# Antibody Fv mutations against a Lucilia Roadblock/LAMTOR2 domain protein

The target is a Roadblock/LAMTOR2 domain-containing protein from Lucilia, possibly just one domain of it.

Target sequence: MPNQKKNQNKRTRAYVDEVFRQIEQKPDVTDIMILNNKGNPVKTTMENSLAIQYAGLYEILRDKVCMGLQKMDARNELIMLRLRTTKNETLIVPDGKITIVVTQNAKDGFQSA

Starting Fv: VH: QVQLQQSDAELVKPGASVKISCKASGYTGLQNVIHWVKQKPEQGLEWIGYINVDNGNTKYNEKFKGKATLTADKSSSTAYMQLNSLTSEDSAVYFCKMSTRSYWGQGTTLTVSS VL: DIVMTQSQKFMSTSLGNRVSVTCKASQNIEIYLAWFQQKPGQSPKTLIYSENSRKSGVPDRFTGSGSGTDFTLTINNVQSEDLAEYFCQQSYSSSQTFGGGTKLEIK

Here is the predicted structure of the unmutated complex.
Amino acid sequence: MPNQKKNQNKRTRAYVDEVFRQIEQKPDVTDIMILNNKGNPVKTTMENSLAIQYAGLYEILRDKVCMGLQKMDARNELIMLRLRTTKNETLIVPDGKITIVVTQNAKDGFQSA
Amino acid sequence: QVQLQQSDAELVKPGASVKISCKASGYTGLQNVIHWVKQKPEQGLEWIGYINVDNGNTKYNEKFKGKATLTADKSSSTAYMQLNSLTSEDSAVYFCKMSTRSYWGQGTTLTVSS
Amino acid sequence: DIVMTQSQKFMSTSLGNRVSVTCKASQNIEIYLAWFQQKPGQSPKTLIYSENSRKSGVPDRFTGSGSGTDFTLTINNVQSEDLAEYFCQQSYSSSQTFGGGTKLEIK
């Protein structure tokens, strides 16, 4: 009988693979990172050194935003964080035991000015 | 779509230097890191080094230190590789490759001939 | 440096068959494994990165598997256009390295 730990890894991996595939097909997406609940990359478009660097930065940012929201209203929870810069935008989406991080071109034309 | 466009083929004499370019277009993501790879006829792929176009950081394969010099122009999103003191052993196709999503340039053929 | 080994330099198969190309890393490289296809006179074409992620436009008959040190590129239902050389490459170290390649012949 298959090990329950092994079955759980298969289901998590299949979900991560499908989410990654769907995002990767979007034309304006430049970078994708999916983090596990320990903040480690489990799938990414990046090489390891950059993935580790950005994973750490995104984890700190998410945690600080979550702490800030809890101070304002303890019942509130972060669904999505959207960071728009002069270069691009980044979406940080907690999704259960994973966090999906997507960098993409800005859609409203601000970047092209 | 991200595209890597390399400069045209070069025919040069031994002892000369050459500068090969790789322009990345369509990328406004996190870090523009360009790797350079050498391929001689009927041989495998050999990593030369990388340059981060955004901050200028480089790393070289020890074999190519002194042979190759990597530079970049951030404003044009262009990486450059200069090869010095050319010999027939430097005749190869040189590829640039983006670290993210593994995009490849079309290759630049270098022929070193007297 | 991380050594990438493709023990089979040549493989021969028939149309419609399933073939597996293997790649072994000298140390654990986690998910940071890519597969490339190269036809004569052309630049490499990325098939798979992040061990099992097909790049957009790559047919689903190409699949990647494995993790850590042992990786496999599987080509199902081999087609005539799959005549090529296949390379693995690690991006775990910033000093990237490539496997020696496996040439696939179709008869």

The site centres on the target stretch from Val42 to Asn48. Around it lie helical faces carrying Asp17, Phe20, Glu24 and Tyr54, strand residues Thr30, Asp31 and Thr103, and loop residues Lys87, Asn88 and Asn105.

Binder residues are marked VH or VL and numbered sequentially along each chain; unmarked residues are the target's. All structures and effects here are computed, and none has been checked by experiment. Each variant is built on and compared with the reference, the best design so far.

## VH Gln31 to Glu

VH Gln31, in CDR-H1, rests against Leu50 and Tyr54 and hydrogen-bonds to the latter. Changing it to glutamate is expected to enhance affinity, and the variant becomes the reference. Glutamate has nearly the same shape and makes the same contacts, so these do not explain the gain, though its charge may matter.

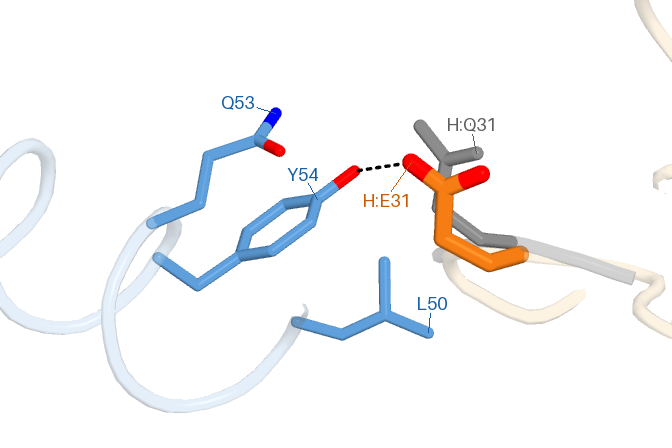
VH Gln31 to Glu beside Leu50, Gln53 and Tyr54, with the old side chain gray, the new one orange and target residues blue. Here and below, any dashes link polar atoms that lie close in one sampled model; a bond that most other predictions lack is treated as absent in the text.

## VH Thr28 to Ser and VL Arg54 to Asn

VH Thr28 hydrogen-bonds to Asn105 and, through its backbone, to Asn88, while VL Arg54 only grazes Glu24. Computed binding is essentially unchanged, and the reference stays. VH Ser28 reaches both asparagines through its backbone and VL Asn54 remains peripheral, suggesting that neither original side chain contributes much.

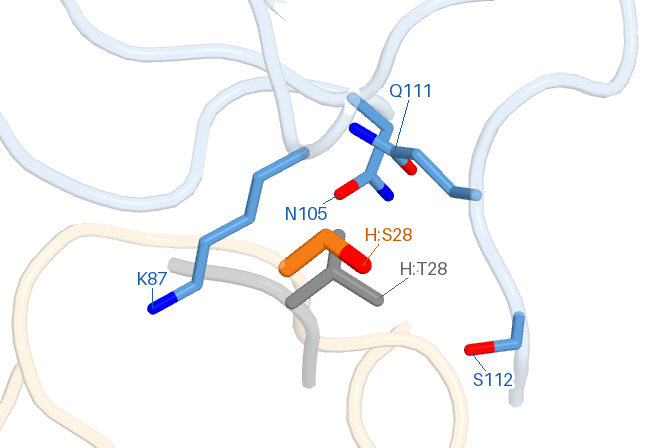
VH Thr28 to Ser near Lys87 and Asn105.

## VH Leu30 to Pro, VL Lys55 to Ala and VL Ser91 to Asp

VH Leu30 sits among Asp31, Met46, Tyr54 and Thr103, its backbone bonded to Asp31. VL Lys55 brushes Glu24, and VL Ser91, in CDR-L3, lies against Glu47 and shares a backbone hydrogen bond with Asn48.

Computed binding goes down sharply. VH Pro30 loses the Asp31 bond and Thr103 contact, VL Ala55 has no lasting contact, and VL Asp91 hardly reaches Asn48. Repulsion between the new aspartate and Glu47 is plausible, but this variant cannot separate the mutations.

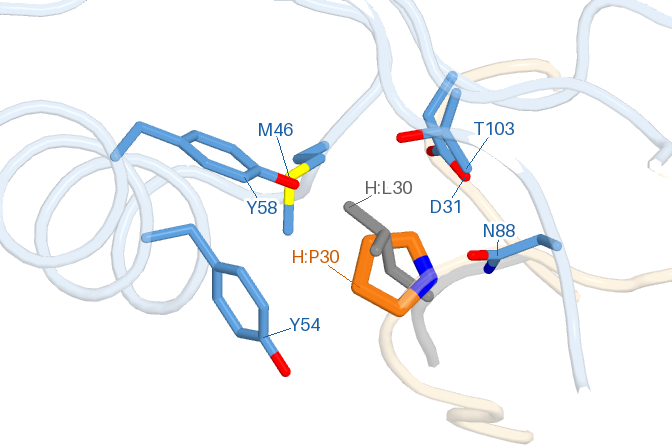
VH Leu30 to Pro among Asp31, Met46, Tyr54 and Thr103.

## VH Tyr27 to Lys, VH Leu30 to Ile and VH Ser99 to Thr

VH Tyr27 leans on Thr30 and hydrogen-bonds to Asp31, VH Leu30 fills the pocket by Met46, and VH Ser99 hydrogen-bonds to Glu47. Together the mutations are expected to reduce affinity. VH Lys27 shifts to Asn105, VH Ile30 misses Met46, and VH Thr99 touches Glu47 without bonding. Neighbouring CDR-H1 residues also lose hydrogen bonds, so the loop probably sits less well.

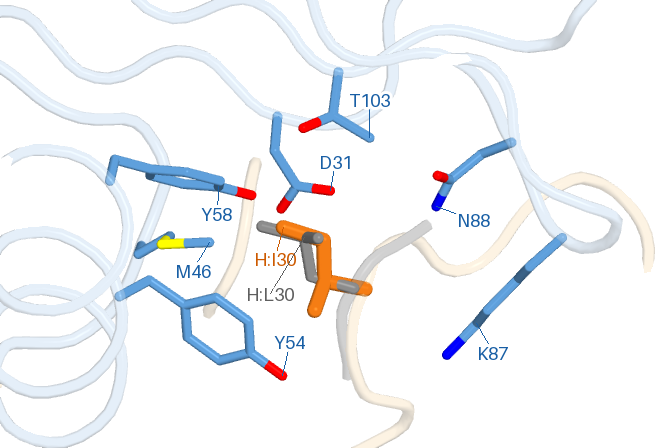
VH Leu30 to Ile with Asp31, Met46, Tyr54 and Lys87.

## VH Thr28 to Ser, VH Gly29 to Thr and VH Arg101 to Ile

The backbones of VH Thr28 and VH Gly29 bond to Asn88 and Lys87, respectively. VH Arg101, in CDR-H3, forms a salt bridge with Glu24 and bonds to the backbones of Val29 and Thr45.

This variant is expected to reduce affinity greatly. Both new CDR-H1 residues keep their partners, but VH Ile101 merely rests on Thr30 and Thr45, and hydrogen bonds to Asp31 disappear. Losing arginine's charge and hydrogen-bond donors is the likeliest cause.

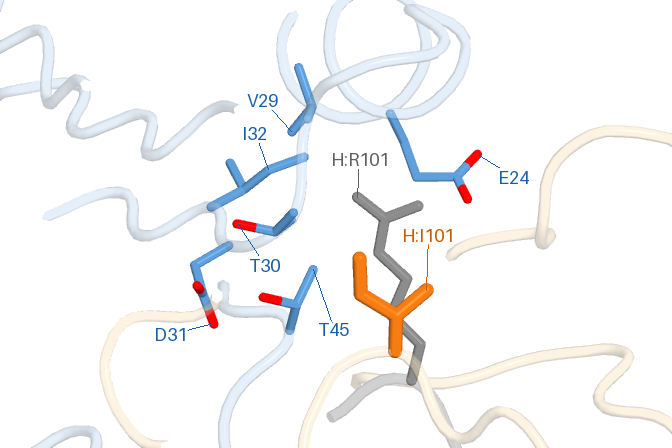
VH Arg101 to Ile near Glu24, Val29, Thr30 and Thr45.

## VH Gly29 to Arg

VH Gly29 holds Lys87 through a backbone hydrogen bond. With arginine here, computed binding goes down. The new residue engages Thr30 instead, while its neighbours lose bonds to Asp31, Asn88 and Asn105. Glycine's small size or flexibility probably permits a loop shape that arginine disturbs.

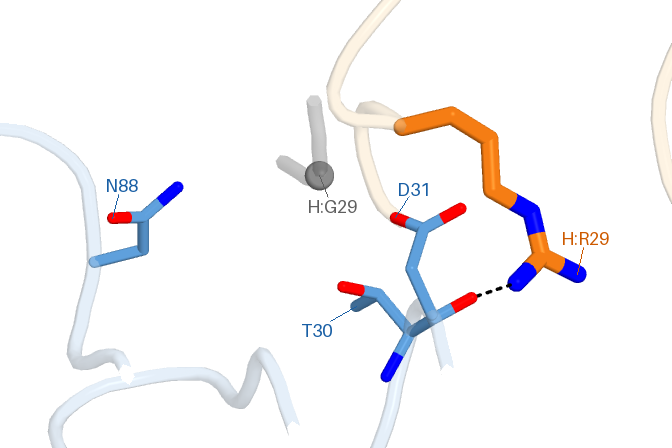
VH Gly29 to Arg beside Thr30, Asp31 and Asn88.

## VH Asn32 to Leu and VL Ile31 to Phe

VH Asn32 has no persistent target contact, whereas VL Ile31, in CDR-L1, lies on Val42 and Lys43. Computed binding goes up, and both mutations enter the reference. VL Phe31 spreads its ring along Pro41 through Thr44, while VH Leu32 stays out of contact. Broader packing is the likely benefit, although an indirect contribution from the leucine cannot be excluded.

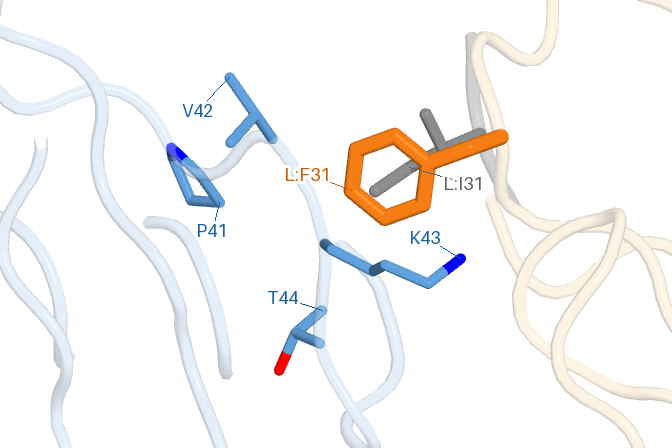
VL Ile31 to Phe along Pro41, Val42, Lys43 and Thr44.

## VH Tyr27 to Asn, VL Phe31 to Tyr and VL Ser91 to Arg

VH Tyr27 contacts Thr30 and Asp31, VL Phe31 covers Pro41 through Thr44, and VL Ser91 meets Glu47 and Asn48. The combination is expected to reduce affinity.

New hydrogen bonds do form: VH Asn27 to Asp28 and Asn105, VL Tyr31 to Pro41 and Lys43, and VL Arg91 to Thr45. However, VH Asn27 leaves Asp31, and VH Thr28 and VH Gly29 lose bonds to the target's loops, which may outweigh the additions.

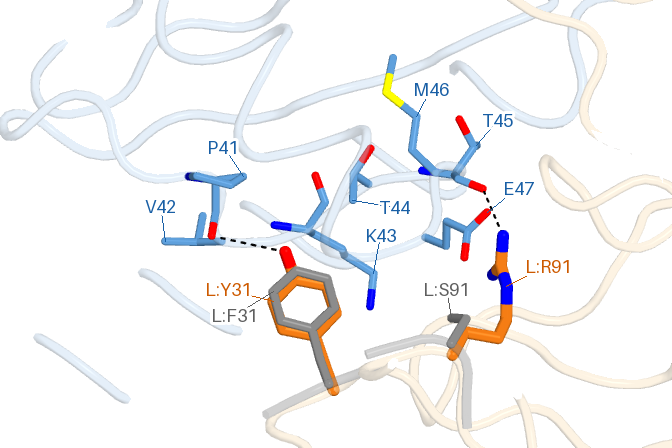
VL Phe31 to Tyr and VL Ser91 to Arg along Pro41 through Glu47.

## VL Ser53 to Asp and VL Tyr92 to Ser

VL Ser53, in CDR-L2, touches Phe20 and hydrogen-bonds to Lys43; VL Tyr92 lies against Asn48 and bonds to it through its backbone. Computed binding goes down for this pair. VL Asp53 gains a salt bridge with Lys43, while VL Ser92 retains only the backbone bond. The cost may be lost aromatic packing, or a charge placed against nonpolar Phe20.

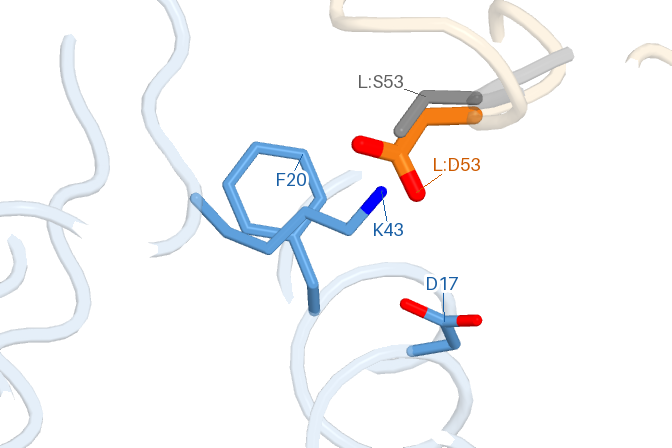
VL Ser53 to Asp near Asp17, Phe20 and Lys43.

## VH Thr28 to Ser, VH Ser99 to Met and VL Tyr92 to Leu

VH Thr28 bonds to Asn88 and Asn105, VH Ser99 touches Glu47, and VL Tyr92 contacts Asn48. Replacing them is expected to reduce affinity. Those contacts survive, but VH Thr100 loses its Asp31 bond and VH Arg101 its Glu24 salt bridge. The bulkier methionine may displace these CDR-H3 neighbours.

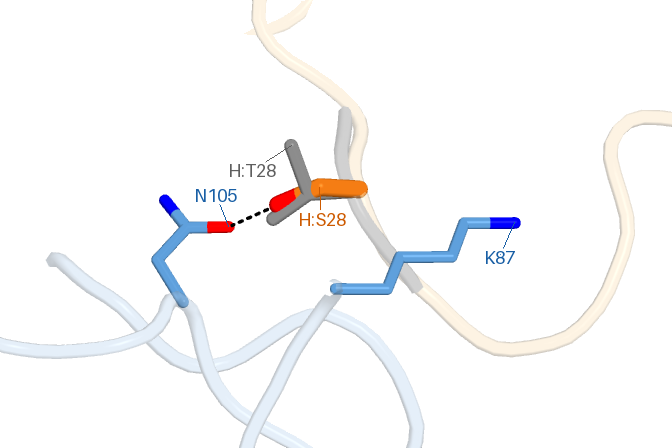
VH Thr28 to Ser with Lys87 and Asn105.

## VH Arg101 to Asn, VL Ser50 to Thr and VL Ser91 to His

VH Arg101 links Glu24, Val29 and Thr45, VL Ser50 bonds to Lys43 and Thr44, and VL Ser91 adjoins Glu47 and Asn48. Computed binding goes down steeply. VH Asn101 makes no stable contact, and VL Thr50 and VL His91 only skim the surface. Both chains appear to loosen their hold on the central stretch, though each mutation's share is unknown.

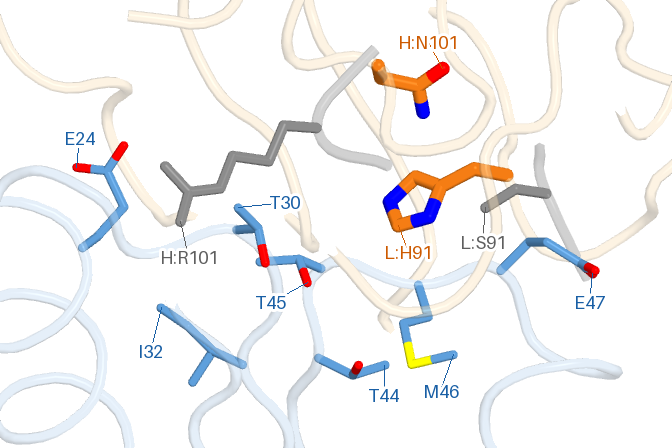
VH Arg101 to Asn and VL Ser91 to His with Glu24, Thr45 and Glu47.

## VH Glu31 to Gln and VL Tyr32 to Asn

VH Glu31 bonds to Tyr54, while VL Tyr32 spans Thr44, Glu47 and Asn48, hydrogen-bonding to the last. These mutations are expected to reduce affinity. VH Gln31 keeps Tyr54 and adds Leu50, but VL Asn32 touches only Asn48. Undoing the earlier glutamate gain and removing a broad ring probably both contribute.

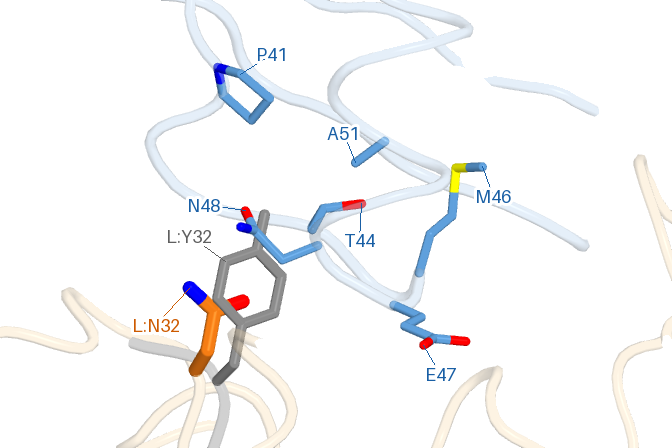
VL Tyr32 to Asn beside Thr44, Glu47, Asn48 and Ala51.

## VL Ser91 to Val

VL Ser91 sits against Glu47 and pairs its backbone with that of Asn48. Valine leaves computed binding about level, so the reference keeps serine. Both contacts persist, which suggests that the hydroxyl is dispensable and a small neutral side chain suffices.

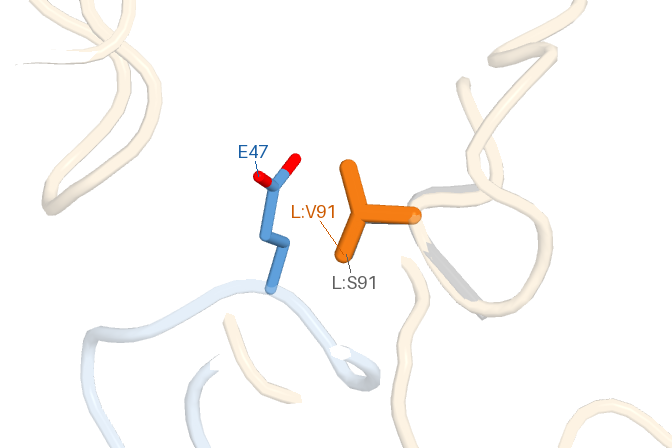
VL Ser91 to Val next to Glu47.

## VH Leu30 to Pro, VL Ser53 to Ala and VL Lys55 to Leu

VH Leu30 occupies the Met46 pocket, its backbone bonded to Asp31 and Lys87. VL Ser53 contacts Phe20 and Lys43, and VL Lys55 scarcely reaches Glu24. This set is expected to enhance affinity, and all three mutations join the reference.

VH Pro30, lacking a backbone NH, gives up the Asp31 bond but keeps the pocket contacts and the Lys87 bond. VL Ala53 retains only Phe20, and VL Leu55 stays marginal. Proline may stiffen the loop and alanine may suit the nonpolar ring, but neither is isolated. Proline's earlier poor showing probably reflects the mutations accompanying it.

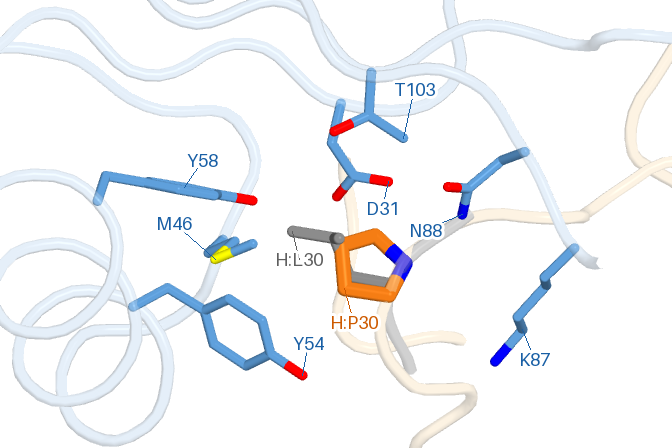
VH Leu30 to Pro with Asp31, Met46, Tyr54, Lys87 and Thr103.

## VH Thr28 to Trp and VL Asn52 to Leu

VH Thr28 bonds to Asn88 and Asn105, and VL Asn52 to Asp17 and Lys43. Computed binding goes down by a wide margin. VH Trp28 lies across Thr30, Gln104 and Asn105, while VH Pro30 loses Met46. VL Leu52, whose side chain cannot hydrogen-bond, is nearly out of contact. Lost polar bonds and a crowded CDR-H1 are both plausible causes.

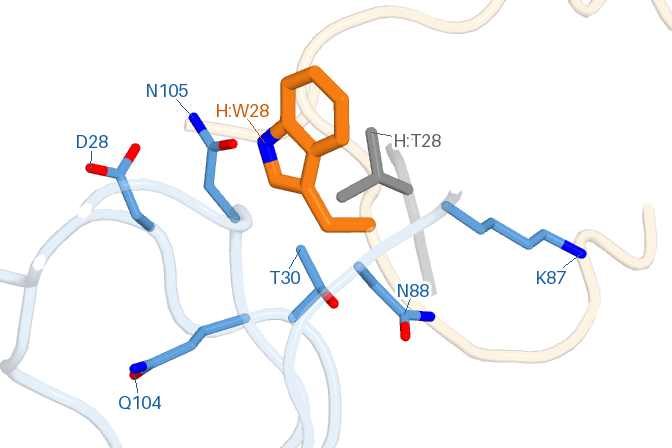
VH Thr28 to Trp near Thr30, Asn88, Gln104 and Asn105.

## VH Pro30 to Leu, VH Glu31 to Lys and VL Tyr32 to Ser

VH Pro30 fills its pocket, VH Glu31 bonds to Tyr54, and VL Tyr32 covers Thr44, Glu47, Asn48 and Ala51. The changes are expected to reduce affinity severely. VH Leu30 reaches Tyr58 but leaves Thr103, VH Lys31 touches Tyr54 without bonding, and VL Ser32 only grazes Asn48. As with asparagine at VL position 32, losing the ring probably hurts, perhaps compounded by the VH changes.

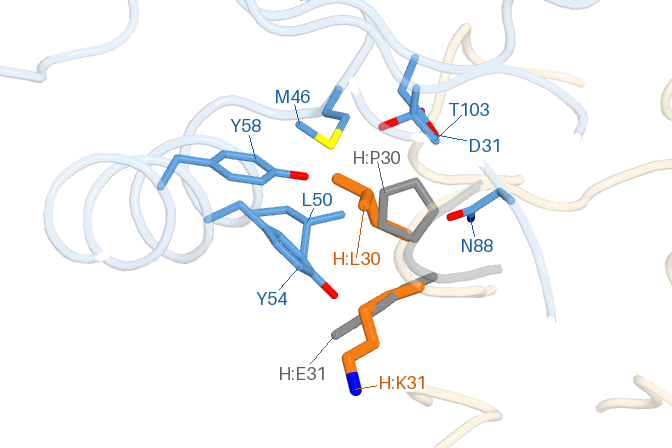
VH Pro30 to Leu and VH Glu31 to Lys with Met46, Tyr54, Tyr58 and Thr103.

## VL Ser91 to Asp

VL Ser91 still touches Glu47 and bonds to the Asn48 backbone. With aspartate as the sole change, computed binding goes down sharply. VL Asp91 stays against Glu47 but loses the Asn48 bond, and CDR-H3 loses bonds to Asp31 and Thr45. Since valine is tolerated, repulsion between carboxylates is the likely cause. This mutation could also account for the drop in the earlier variant containing it.

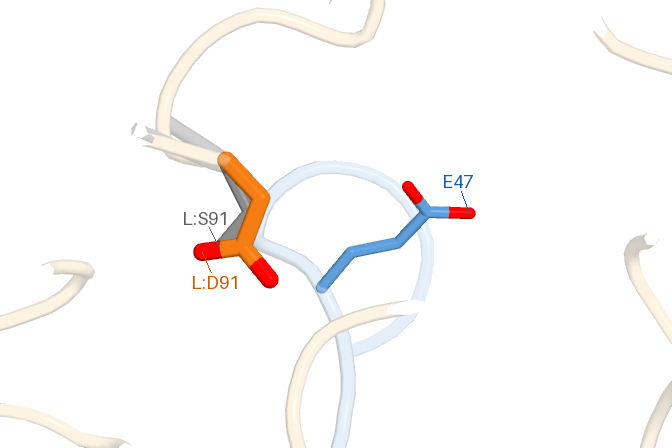
VL Ser91 to Asp next to Glu47.

## The resulting design and what the target favors

The best design carries VH Leu30 to Pro, VH Gln31 to Glu, VH Asn32 to Leu, VL Ile31 to Phe, VL Ser53 to Ala and VL Lys55 to Leu. Its predicted binding is far stronger than the starting design's, and its interface is modelled with confidence.

Final Fv: VH: QVQLQQSDAELVKPGASVKISCKASGYTGPELVIHWVKQKPEQGLEWIGYINVDNGNTKYNEKFKGKATLTADKSSSTAYMQLNSLTSEDSAVYFCKMSTRSYWGQGTTLTVSS VL: DIVMTQSQKFMSTSLGNRVSVTCKASQNIEFYLAWFQQKPGQSPKTLIYSENARLSGVPDRFTGSGSGTDFTLTINNVQSEDLAEYFCQQSYSSSQTFGGGTKLEIK

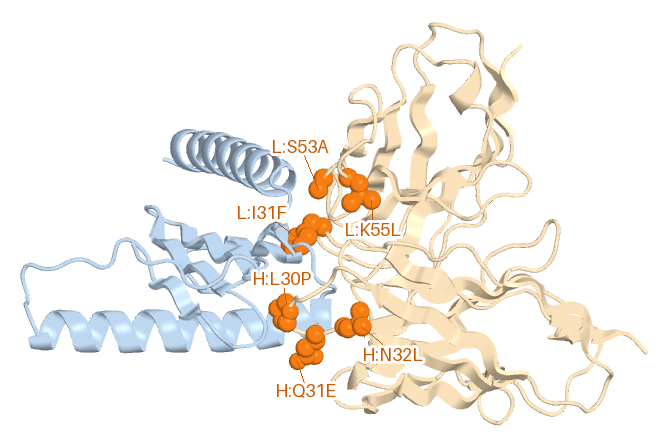
The final complex, with the target pale blue, the binder pale orange and side chains that differ from the start as orange spheres.

Along the central stretch, the predictions favor aromatic packing from VL Phe31, VL Tyr32 and probably VL Tyr92, with a small neutral residue at VL position 91 facing Glu47. They also favor keeping VH Arg101 against Glu24 and Thr45, small VH Ser99 nearby, and polar VL Asn52 between Asp17 and Lys43.

In CDR-H1, the preferred pattern is VH Tyr27 on Thr30 and Asp31, threonine or serine at VH position 28, and VH Gly29 by Lys87. Proline or leucine at VH position 30 fills the Met46 pocket, and VH Glu31 meets Tyr54.

The clearest things to avoid are aspartate at VL position 91 and arginine at VH position 29, each tested alone. Less directly, the combined variants argue against replacing VH Arg101, shrinking VL Tyr32, or adding contacts at the expense of the backbone hydrogen bonds that seat CDR-H1.